# Designing a nanobody against a Pannonibacter alpha/beta fold hydrolase

The target hydrolase: MRRKADLAPIILLHDSLGCIALWRDLPERLARRTGRTVIAYDRPGFGQSQRLHARPAPDFVEGEALGTFADVLAGLRIDTFIAAGHSVGGGMTLAIAAAWPDRCRAAITIAAQSVLEDRTRAGIRAAEAEFANPAMREKLARYHGARTDWVLDAWIGSWLSPAFDGWSLDAVLPAIRQPLLLIHGAQDEYGSPAQLQRIADRARGPVQSLLIEDAGHFPHRSHEAETLAAITAFLAEVEESVRS

The starting nanobody (VHH): QVQLQESGGGLVQAGGSLRLSCAASERSSGLPNMGWFRQGPGKEREFAAAIQLLGDITYYADSVKGRFTISRDNDKNTVYLQMNSLKPDDTAVYYCAAALVLIISGGRVLLSYDYWGQGTQVTVSS

Here is the predicted structure of the unmutated complex.
């Protein structure tokens, strides 16, 4: 006899410099608050995963949905799931929702972007200058080890190159029919609040937005309690509609 | 807070069997990752067996493979360790462990645990 209380797991997609460890305590707090299994993984090239040597292709954000993410689904024998992601991982989350219409039950983004803005490029150039400092590189190396130079180039080198000039998620957004929660900081140095409306206008399912007025690019760190409360409430609504 | 309570330990002769149980504190969805560790006299704590409840995927240390079986009841709040063909080297305190988060790196599930039981003694006499 199978338990009826098996809720779909939440699968987390980390940001451009992220990894399992850089989620800090968020995955466990999310699991406790929602009663759901939470899954975090290191994408190839990051954290403790295998090393990579080439820059990601311009479509790598969309490509995650049928690439490493699909391998995670198969390896854990996951049927249905919730996807949740930060920054580039938020973009991957949107692509996943589009690619898995019957298995992705809902999606949550934190500071996701659907298009590059001038502030995005400016923010990346400022980070490039910061990482010229060896102390900053050493902090990142605590998480990525020998992968650190590749991790920085995969972000800075790729997104500032001409190959990414025309990047957008416009091709995937209209295929999204599941409930979305979009969380964004009003002070985000990489993506303006206009990203929320842009995604909401193009997705074709229900959209809830949370704009946190004094948060930057990391509202799940700076405003963790508010972020968790919004996620918890959103998923409770998703679960209620499944039961009725 | 997850609380874990082991039971079923005791004294058994070599070649015998014991079944350990681990009851987890009440939570609505059960625990996605539970396992057993053991610490023999004068030794470091070592992994013995684990079960992932999402896909019923099991893992065993080489030293126990084929002799120990990890399983769960239907409500997923209790896991068992069936220990057969016991040897004196299996003498240890056996700890139940659990995690709420599954982590995957390099294509592999990483067996990391945040909650631990008090332990139950297993003694195998020759």
């Amino acid at each position: 006899m199978r338990r009826k209380a098996d809720l779909a797991p939440i699968i987390l997609l980390h940001d451009s410099l992220g990894c399992i460890a850089l989620w800090r305590d968020l995955p466990e707090r999310l699991a406790r608050r929602t009663g759901r299994t939470v899954i975090a993984y290191d994408r190839p090239g990051f954290g403790q995963s295998q090393r990579l040597h080439a820059r990601p292709a311009p479509d790598f954000v969309e490509g995650e949905a049928l690439g490493t993410f699909a391998d995670v689904l198969a390896g854990l024998r996951i049927d249905t799931f919730i996807a949740a992601g930060h920054s580039v991982g938020g973009g991957m989350t949107l692509a996943i929702a589009a690619a898995w219409p019957d298995r992705c039950r809902a999606a949550i983004t934190i500071a996701a972007q659907s298009v590059l803005e001038d502030r995005t490029r400016a923010g990346i150039r400022a980070a490039e200058a910061e990482f010229a400092n060896p102390a900053m590189r050493e902090k990142l190396a605590r998480y990525h080890g020998a992968r650190t130079d590749w991790v920085l180039d995969a972000w800075i080198g790729s997104w500032l190159s001409p190959a990414f000039d025309g990047w957008s998620l416009d091709a995937v957004l209209p295929a999204i029919r599941q409930p979305l929660l979009l969380i964004h900081g009003a002070q985000d140095e990489y993506g303006s609040p206009a990203q929320l409306q842009r995604i909401a206008d193009r997705a074709r399912g229900p959209v809830q937005s949370l704009l946190i007025e004094d948060a930057g690019h990391f509202p799940h760190r700076s405003h963790e309690a508010e972020t968790l409360a919004a996620i918890t409430a959103f998923l409770a609504e998703v679960e209620e509609s499944v039961r009725s | 807070q997850v609380q874990l309570q082991e039971s079923g330990g005791g004294l058994v002769q070599a070649g015998g069997s014991l079944r350990l149980s681990c009851a987890a504190s009440e939570r609505s969805s059960g625990l996605p990752n539970m396992g057993w560790f053991r610490q023999g006299p004068g030794k470091e704590r070592e992994f013995a067996a684990a079960i992932q409840l999402l896909g019923d995927i099991t893992y065993y240390a080489d030293s126990v493979k084929g002799r120990f079986t990890i399983s769960r009841d239907n409500d997923k709040n209790t896991v068992y360790l069936q220990m057969n063909s016991l040897k004196p080297d299996d003498t240890a305190v056996y700890y139940c462990a659990a995690a709420l988060v599954l982590i995957i790196s390099g294509g592999r599930v990483l067996l990391s645990y945040d909650y631990w039981g008090q332990g139950t003694q297993v003694t195998v006499s020759s």

The site centred on a target strand, V38 to Y41, which paired with the binder's CDR3 through backbone hydrogen bonds. Around it, the target offered a charged helix (E28, R32), a hydrophobic patch (V72, L76) and polar loop residues (D42, Q48, S49). Numbering is sequential along each chain rather than by an antibody scheme.

Nothing here was measured: all structures and outcomes came from computational prediction.

## CDR3 and the target strand

With the starting design as the baseline, I103K raised predicted affinity. This CDR3 isoleucine had rested against target I20, and lysine kept that contact, as its long aliphatic stem allows. Binder S105 lost a hydrogen bond to the backbone of target Q48, so the contacts did not explain the gain. I103K was carried forward.

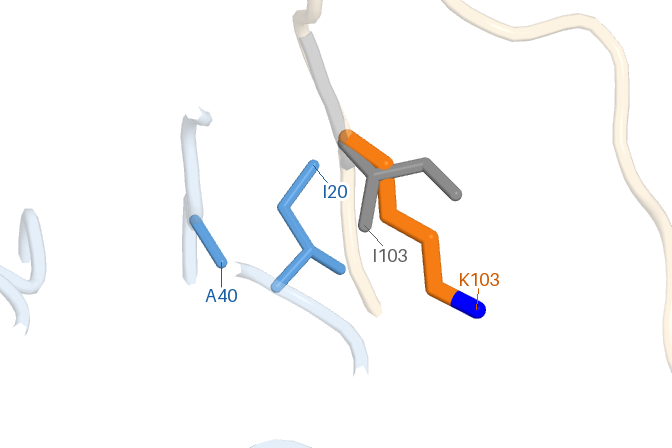
I103K near target I20 and A40, with the old side chain in gray, the new one in orange and target residues in blue. Only one of the repeated predictions is pictured each time, with dashes for its possible hydrogen bonds; the text follows the consensus of the predictions, so the two can differ.

Next came G30Q/V101K, which badly hurt predicted binding relative to the best design so far. G30 in CDR1 had only grazed target K4, whereas V101 in CDR3 had sat against target P27 and E28. The variant could not be placed reliably on the target and was dropped. Trading a compact, strand-favoring valine for a flexible lysine may have disturbed the pairing, but neither replacement was tried alone.

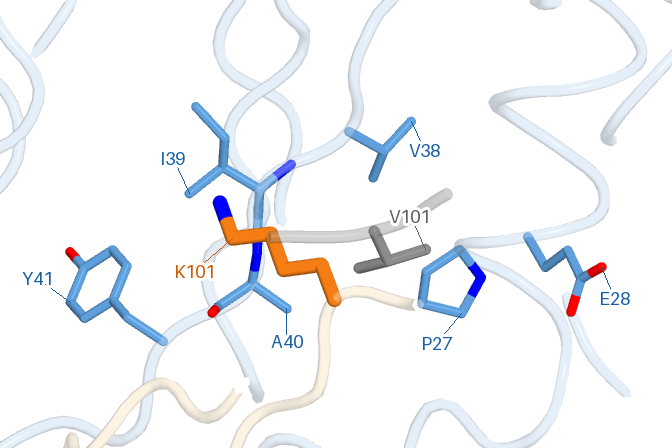
V101K laid onto the earlier design's pose, with target P27, E28 and V38 to Y41.

## CDR2 and the flanking helices

For the G55A/Y115G variant, the modelled interface bound far worse. In CDR2, A55 turned a glancing contact with target R77 into packing and a backbone hydrogen bond, although binder L54 lost target P9 and binder I57 lost target L76 and R77. At the end of CDR3, glycine gave up the tyrosine's hydrogen bonds to target E28 and R32, along with its packing against E28. A new salt bridge from binder K103 to target E28 evidently did not compensate, and the pair was discarded.

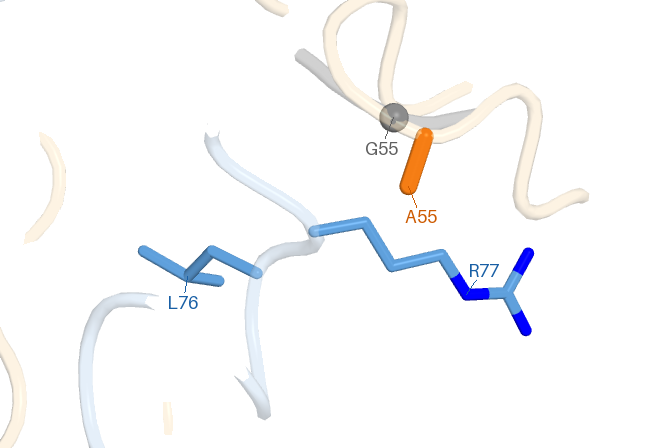
G55A beside target L76 and R77.

I57F in the binder's CDR2 was expected to leave affinity about the same. Phenylalanine kept the isoleucine's contacts with target L76 and R77 and also reached G75, but packing was lost between binder L54 and target P9, and between binder L102 and target T37. The larger ring may simply have traded some contacts for others. I57 stayed.

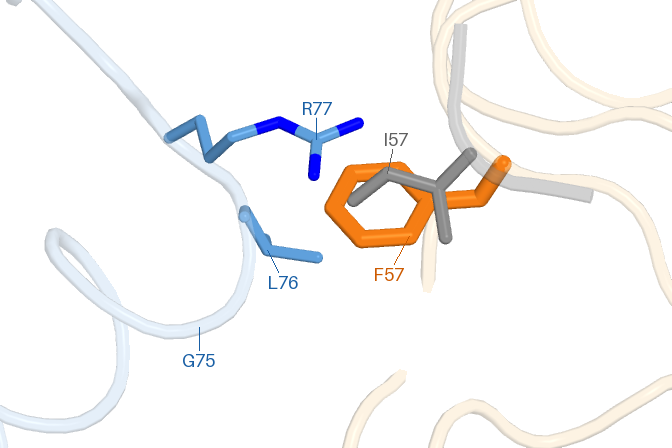
I57F with target G75, L76 and R77.

Against the best design so far, S29Q/I57Q/Y115K sharply lowered predicted affinity. S29 in CDR1 had brushed target K4, I57 had covered target L76 and R77, and Y115 had bonded to target E28 and R32. None of their successors held a steady contact. The binder shifted, and its L100 came off the charged helix. Losing two large packing side chains was a plausible cause, and none of the replacements was kept.

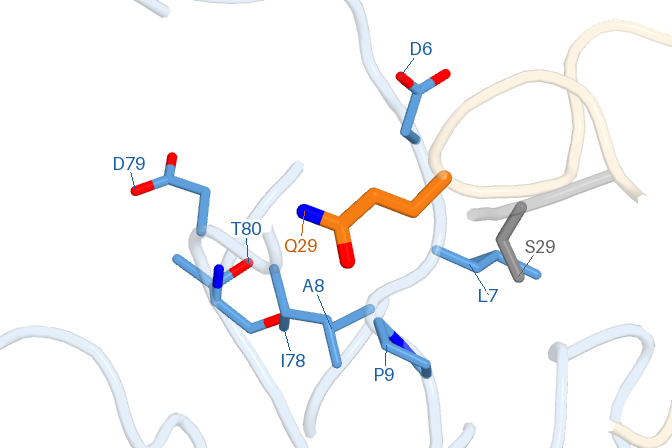
S29Q with the old binder laid onto the new pose, showing target D6 to P9 and I78 to T80.

## The paired strand and the polar loop

Then there was S29R/I104V/G106N, which left predicted binding essentially unchanged. R29 leaned more fully on target K4. In CDR3, V104 preserved the isoleucine's backbone hydrogen bonds to target A40 and D42 and its packing against Y41 and L76. N106 kept the glycine's bond to target S49, adding packing there and at Q50, plus a bond to the Q50 backbone. Extra polar contacts can cost about as much in lost hydration as they return, which may have happened here. The variant was not adopted.

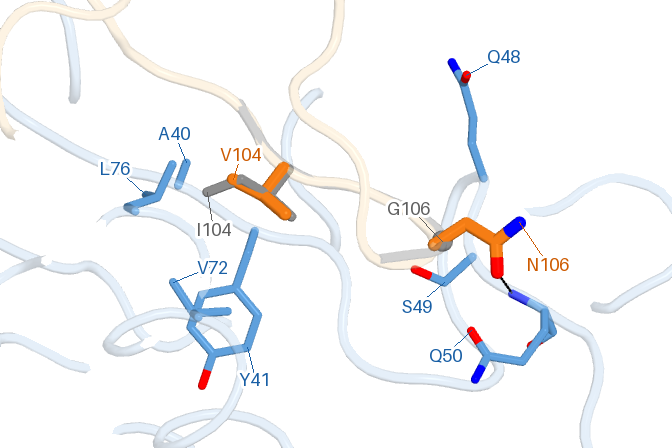
I104V and G106N with target A40, Y41, Q48 to Q50, V72 and L76.

With L100K/S105N, both in CDR3, the interface was computed to bind worse. L100 had lain against target E28 and R32; lysine instead touched target A31 and formed a backbone bond with V38. Binder Y115 lost its hold on target E28, which formed a salt bridge with binder K103. N105 retained the serine's hydrogen bonds to target D42 and S49 but stopped packing against D42. The rearrangement at the helix looked the likelier cause, though that was not isolated. Both replacements were dropped.

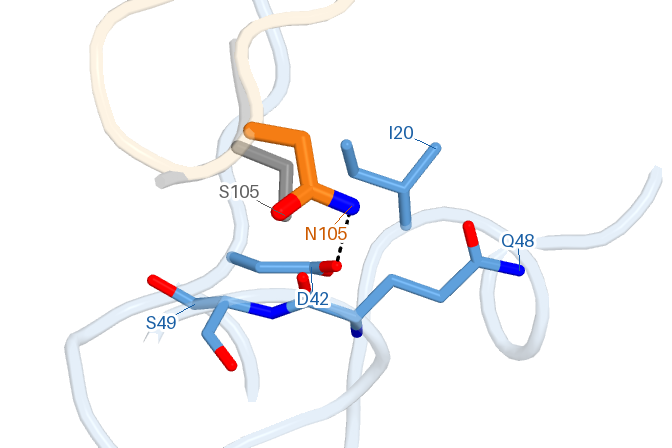
S105N among target I20, D42, Q48 and S49.

S29A/L102I/Y115L was expected to lower affinity greatly. Beforehand, S29 had skimmed target K4, L102 in CDR3 had paired with the target strand, and Y115 had engaged the charged helix. No trustworthy pose emerged for the variant, so there were no new contacts to interpret. It was rejected, and like the earlier variants lacking Y115, it cast suspicion on the loss of that residue.

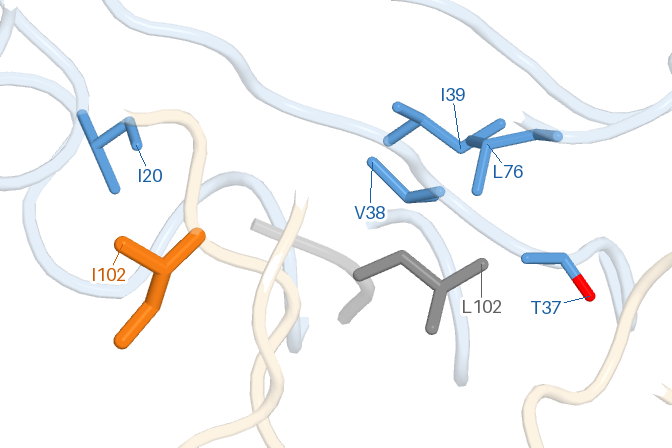
L102I laid onto the earlier design's pose, with target I20, T37 to I39 and L76.

Compared with the best design so far, G55N/L102I raised predicted affinity. I102 kept the leucine's backbone bonds to target V38 and A40 and its packing against T37 and I39, while also reaching L76. In CDR2, N55 replaced a faint contact with a hydrogen bond to the backbone of target L76. Beta-branched isoleucine suits a strand, and asparagine supplies a donor that glycine lacks, so either could have helped. Both were carried forward, and L102I now looked an unlikely sole cause of the preceding loss.

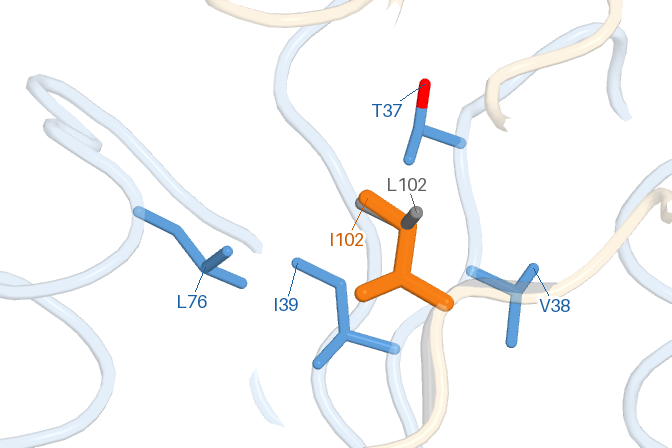
L102I with target T37, V38, I39 and L76.

## The charged helix and the CDR1 rim

Y115F, tried alone, made little difference to predicted binding. Without the hydroxyl, the hydrogen bonds to target E28 and R32 disappeared, and the ring only brushed R32. Those bonds therefore seemed dispensable. Since glycine, lysine and leucine here had all accompanied large losses, the aromatic ring may have been what mattered, perhaps by supporting the shape of CDR3. Tyrosine was retained.

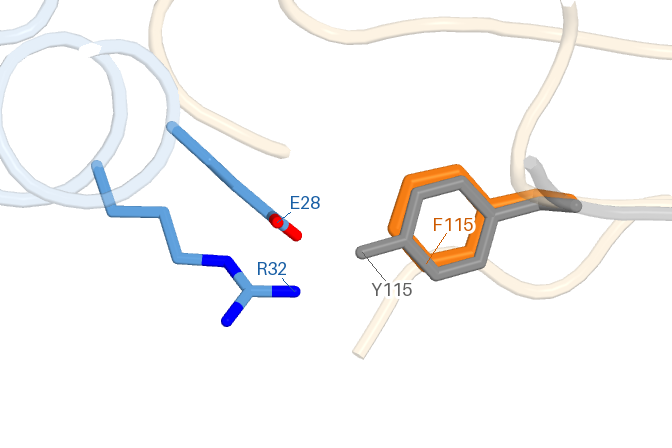
Y115F beside target E28 and R32.

For the G30S/P32A/Q52L variant, the modelled interface bound better. In CDR1, S30 gained light contact with target K4 and A31, while A32 grazed target K4 as well as T37, which the proline had already brushed. In CDR2, L52 just reached target L76, where glutamine had made no steady contact. Such slight touches did not explain the gain; altered loop conformation was one possibility. All three replacements were kept.

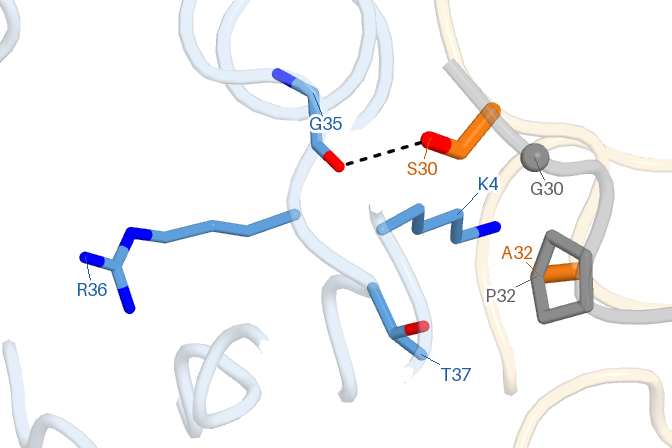
G30S and P32A with target K4, G35, R36 and T37.

L100V in CDR3 was expected to leave affinity intact. The shorter valine still met target E28 but no longer reached R32, and binder Y115 stopped packing against target E28. Leucine's full reach apparently was not needed, but with nothing gained, L100 stayed.

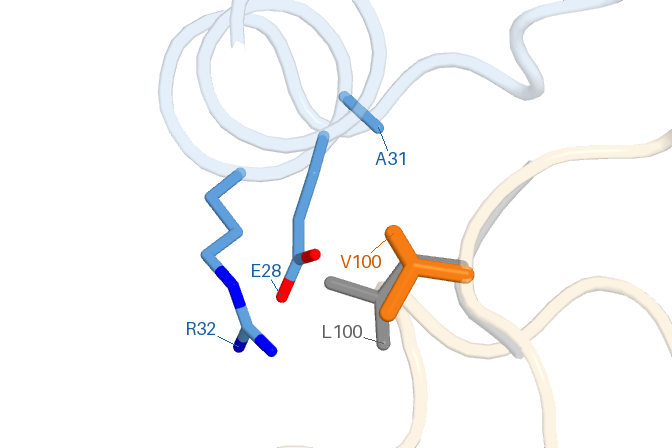
L100V with target E28, A31 and R32.

## The CDR3 tip and the hydrophobic patch

With the best design so far as the baseline, L54M/S105Y/Y115A cut predicted affinity steeply. The pose shifted: M54 in CDR2 left the leucine's place against target P9 and T37 and only skimmed Q48. S105 had bonded to target D42 and S49, whereas Y105 sat at target P27 and V38, pairing with the V38 backbone. A115 lost the charged helix. A bulky tyrosine may have pushed the strand out of register, but the missing ring at binder position 115 was also a suspect. The variant was discarded.

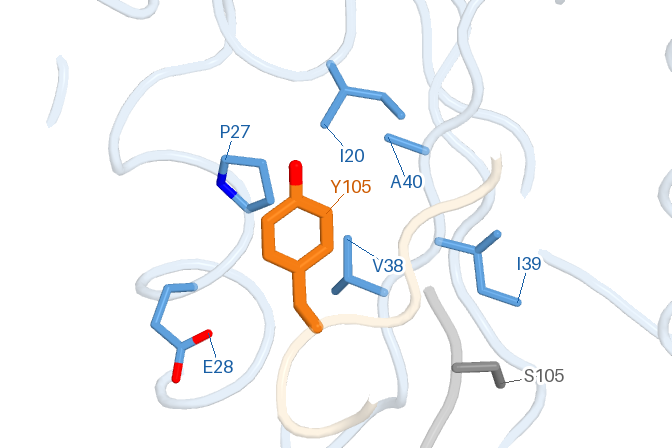
S105Y with the old binder laid onto the new pose, showing target I20, P27, E28 and V38 to A40.

As for S29A/I104G, it hardly changed predicted binding. A29 grazed target K4, where serine had held no steady contact. G104 gave up the isoleucine's packing against target Y41, V72 and L76 but kept the backbone bonds to A40 and D42. Meanwhile, binder V109 reached target L76, binder G106 paired with target D42, and binder S105 traded its bond to D42 for one to target S49. As with valine at 104, preserved backbone pairing seemed to matter more than side-chain size, perhaps with help from neighbors. Neither replacement was kept.

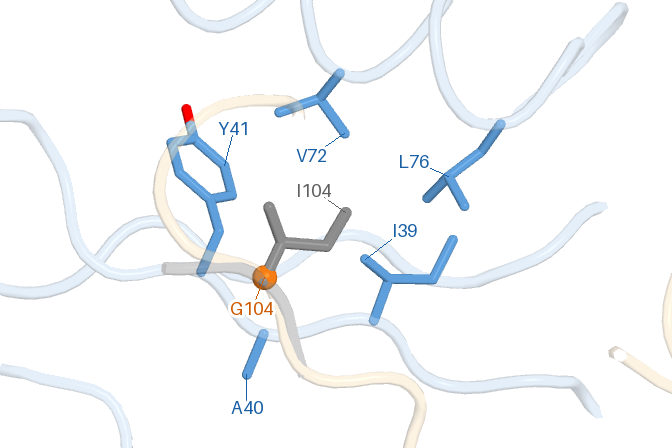
I104G with target I39, A40, Y41, V72 and L76.

## What this target wants from a binder

The best design overall carried G30S/P32A/Q52L/G55N/L102I/I103K and was predicted to bind far better than the start, with a confidently modelled interface.

Its sequence: QVQLQESGGGLVQAGGSLRLSCAASERSSSLANMGWFRQGPGKEREFAAAILLLNDITYYADSVKGRFTISRDNDKNTVYLQMNSLKPDDTAVYYCAAALVIKISGGRVLLSYDYWGQGTQVTVSS

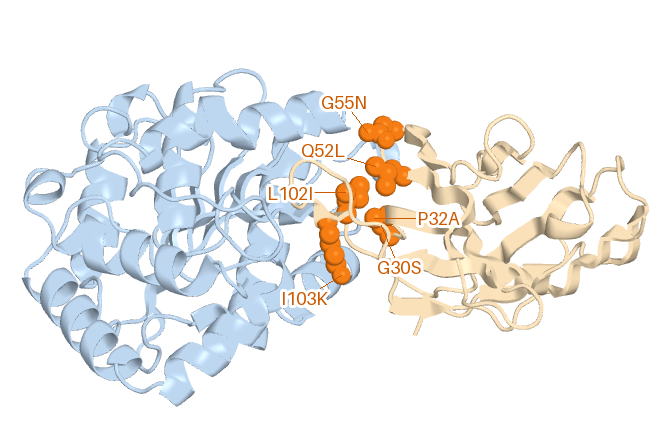
The whole final complex, with the target in pale blue, the binder in pale orange and side chains that differ from the start as orange spheres.

The predictions favored a CDR3 that paired with target V38, A40 and D42 through the backbone of binder positions 102 and 104. The preferred side chains were leucine or valine at 100, valine at 101, isoleucine at 102, lysine over isoleucine at 103, and a small hydrogen-bonding serine at 105. Position 104 tolerated much less bulk.

On the flanks, they favored an aromatic residue at binder 115, hydrophobic residues at 54 and 57, and asparagine at 55 to reach the backbone of target L76. Binder S30, A32 and L52 helped as a group; only I103K was shown to improve predicted affinity alone.

The models argued against lysine at binder 100 or 101, larger residues at 105 and, most consistently, a nonaromatic residue at 115, although each was tried only alongside other replacements.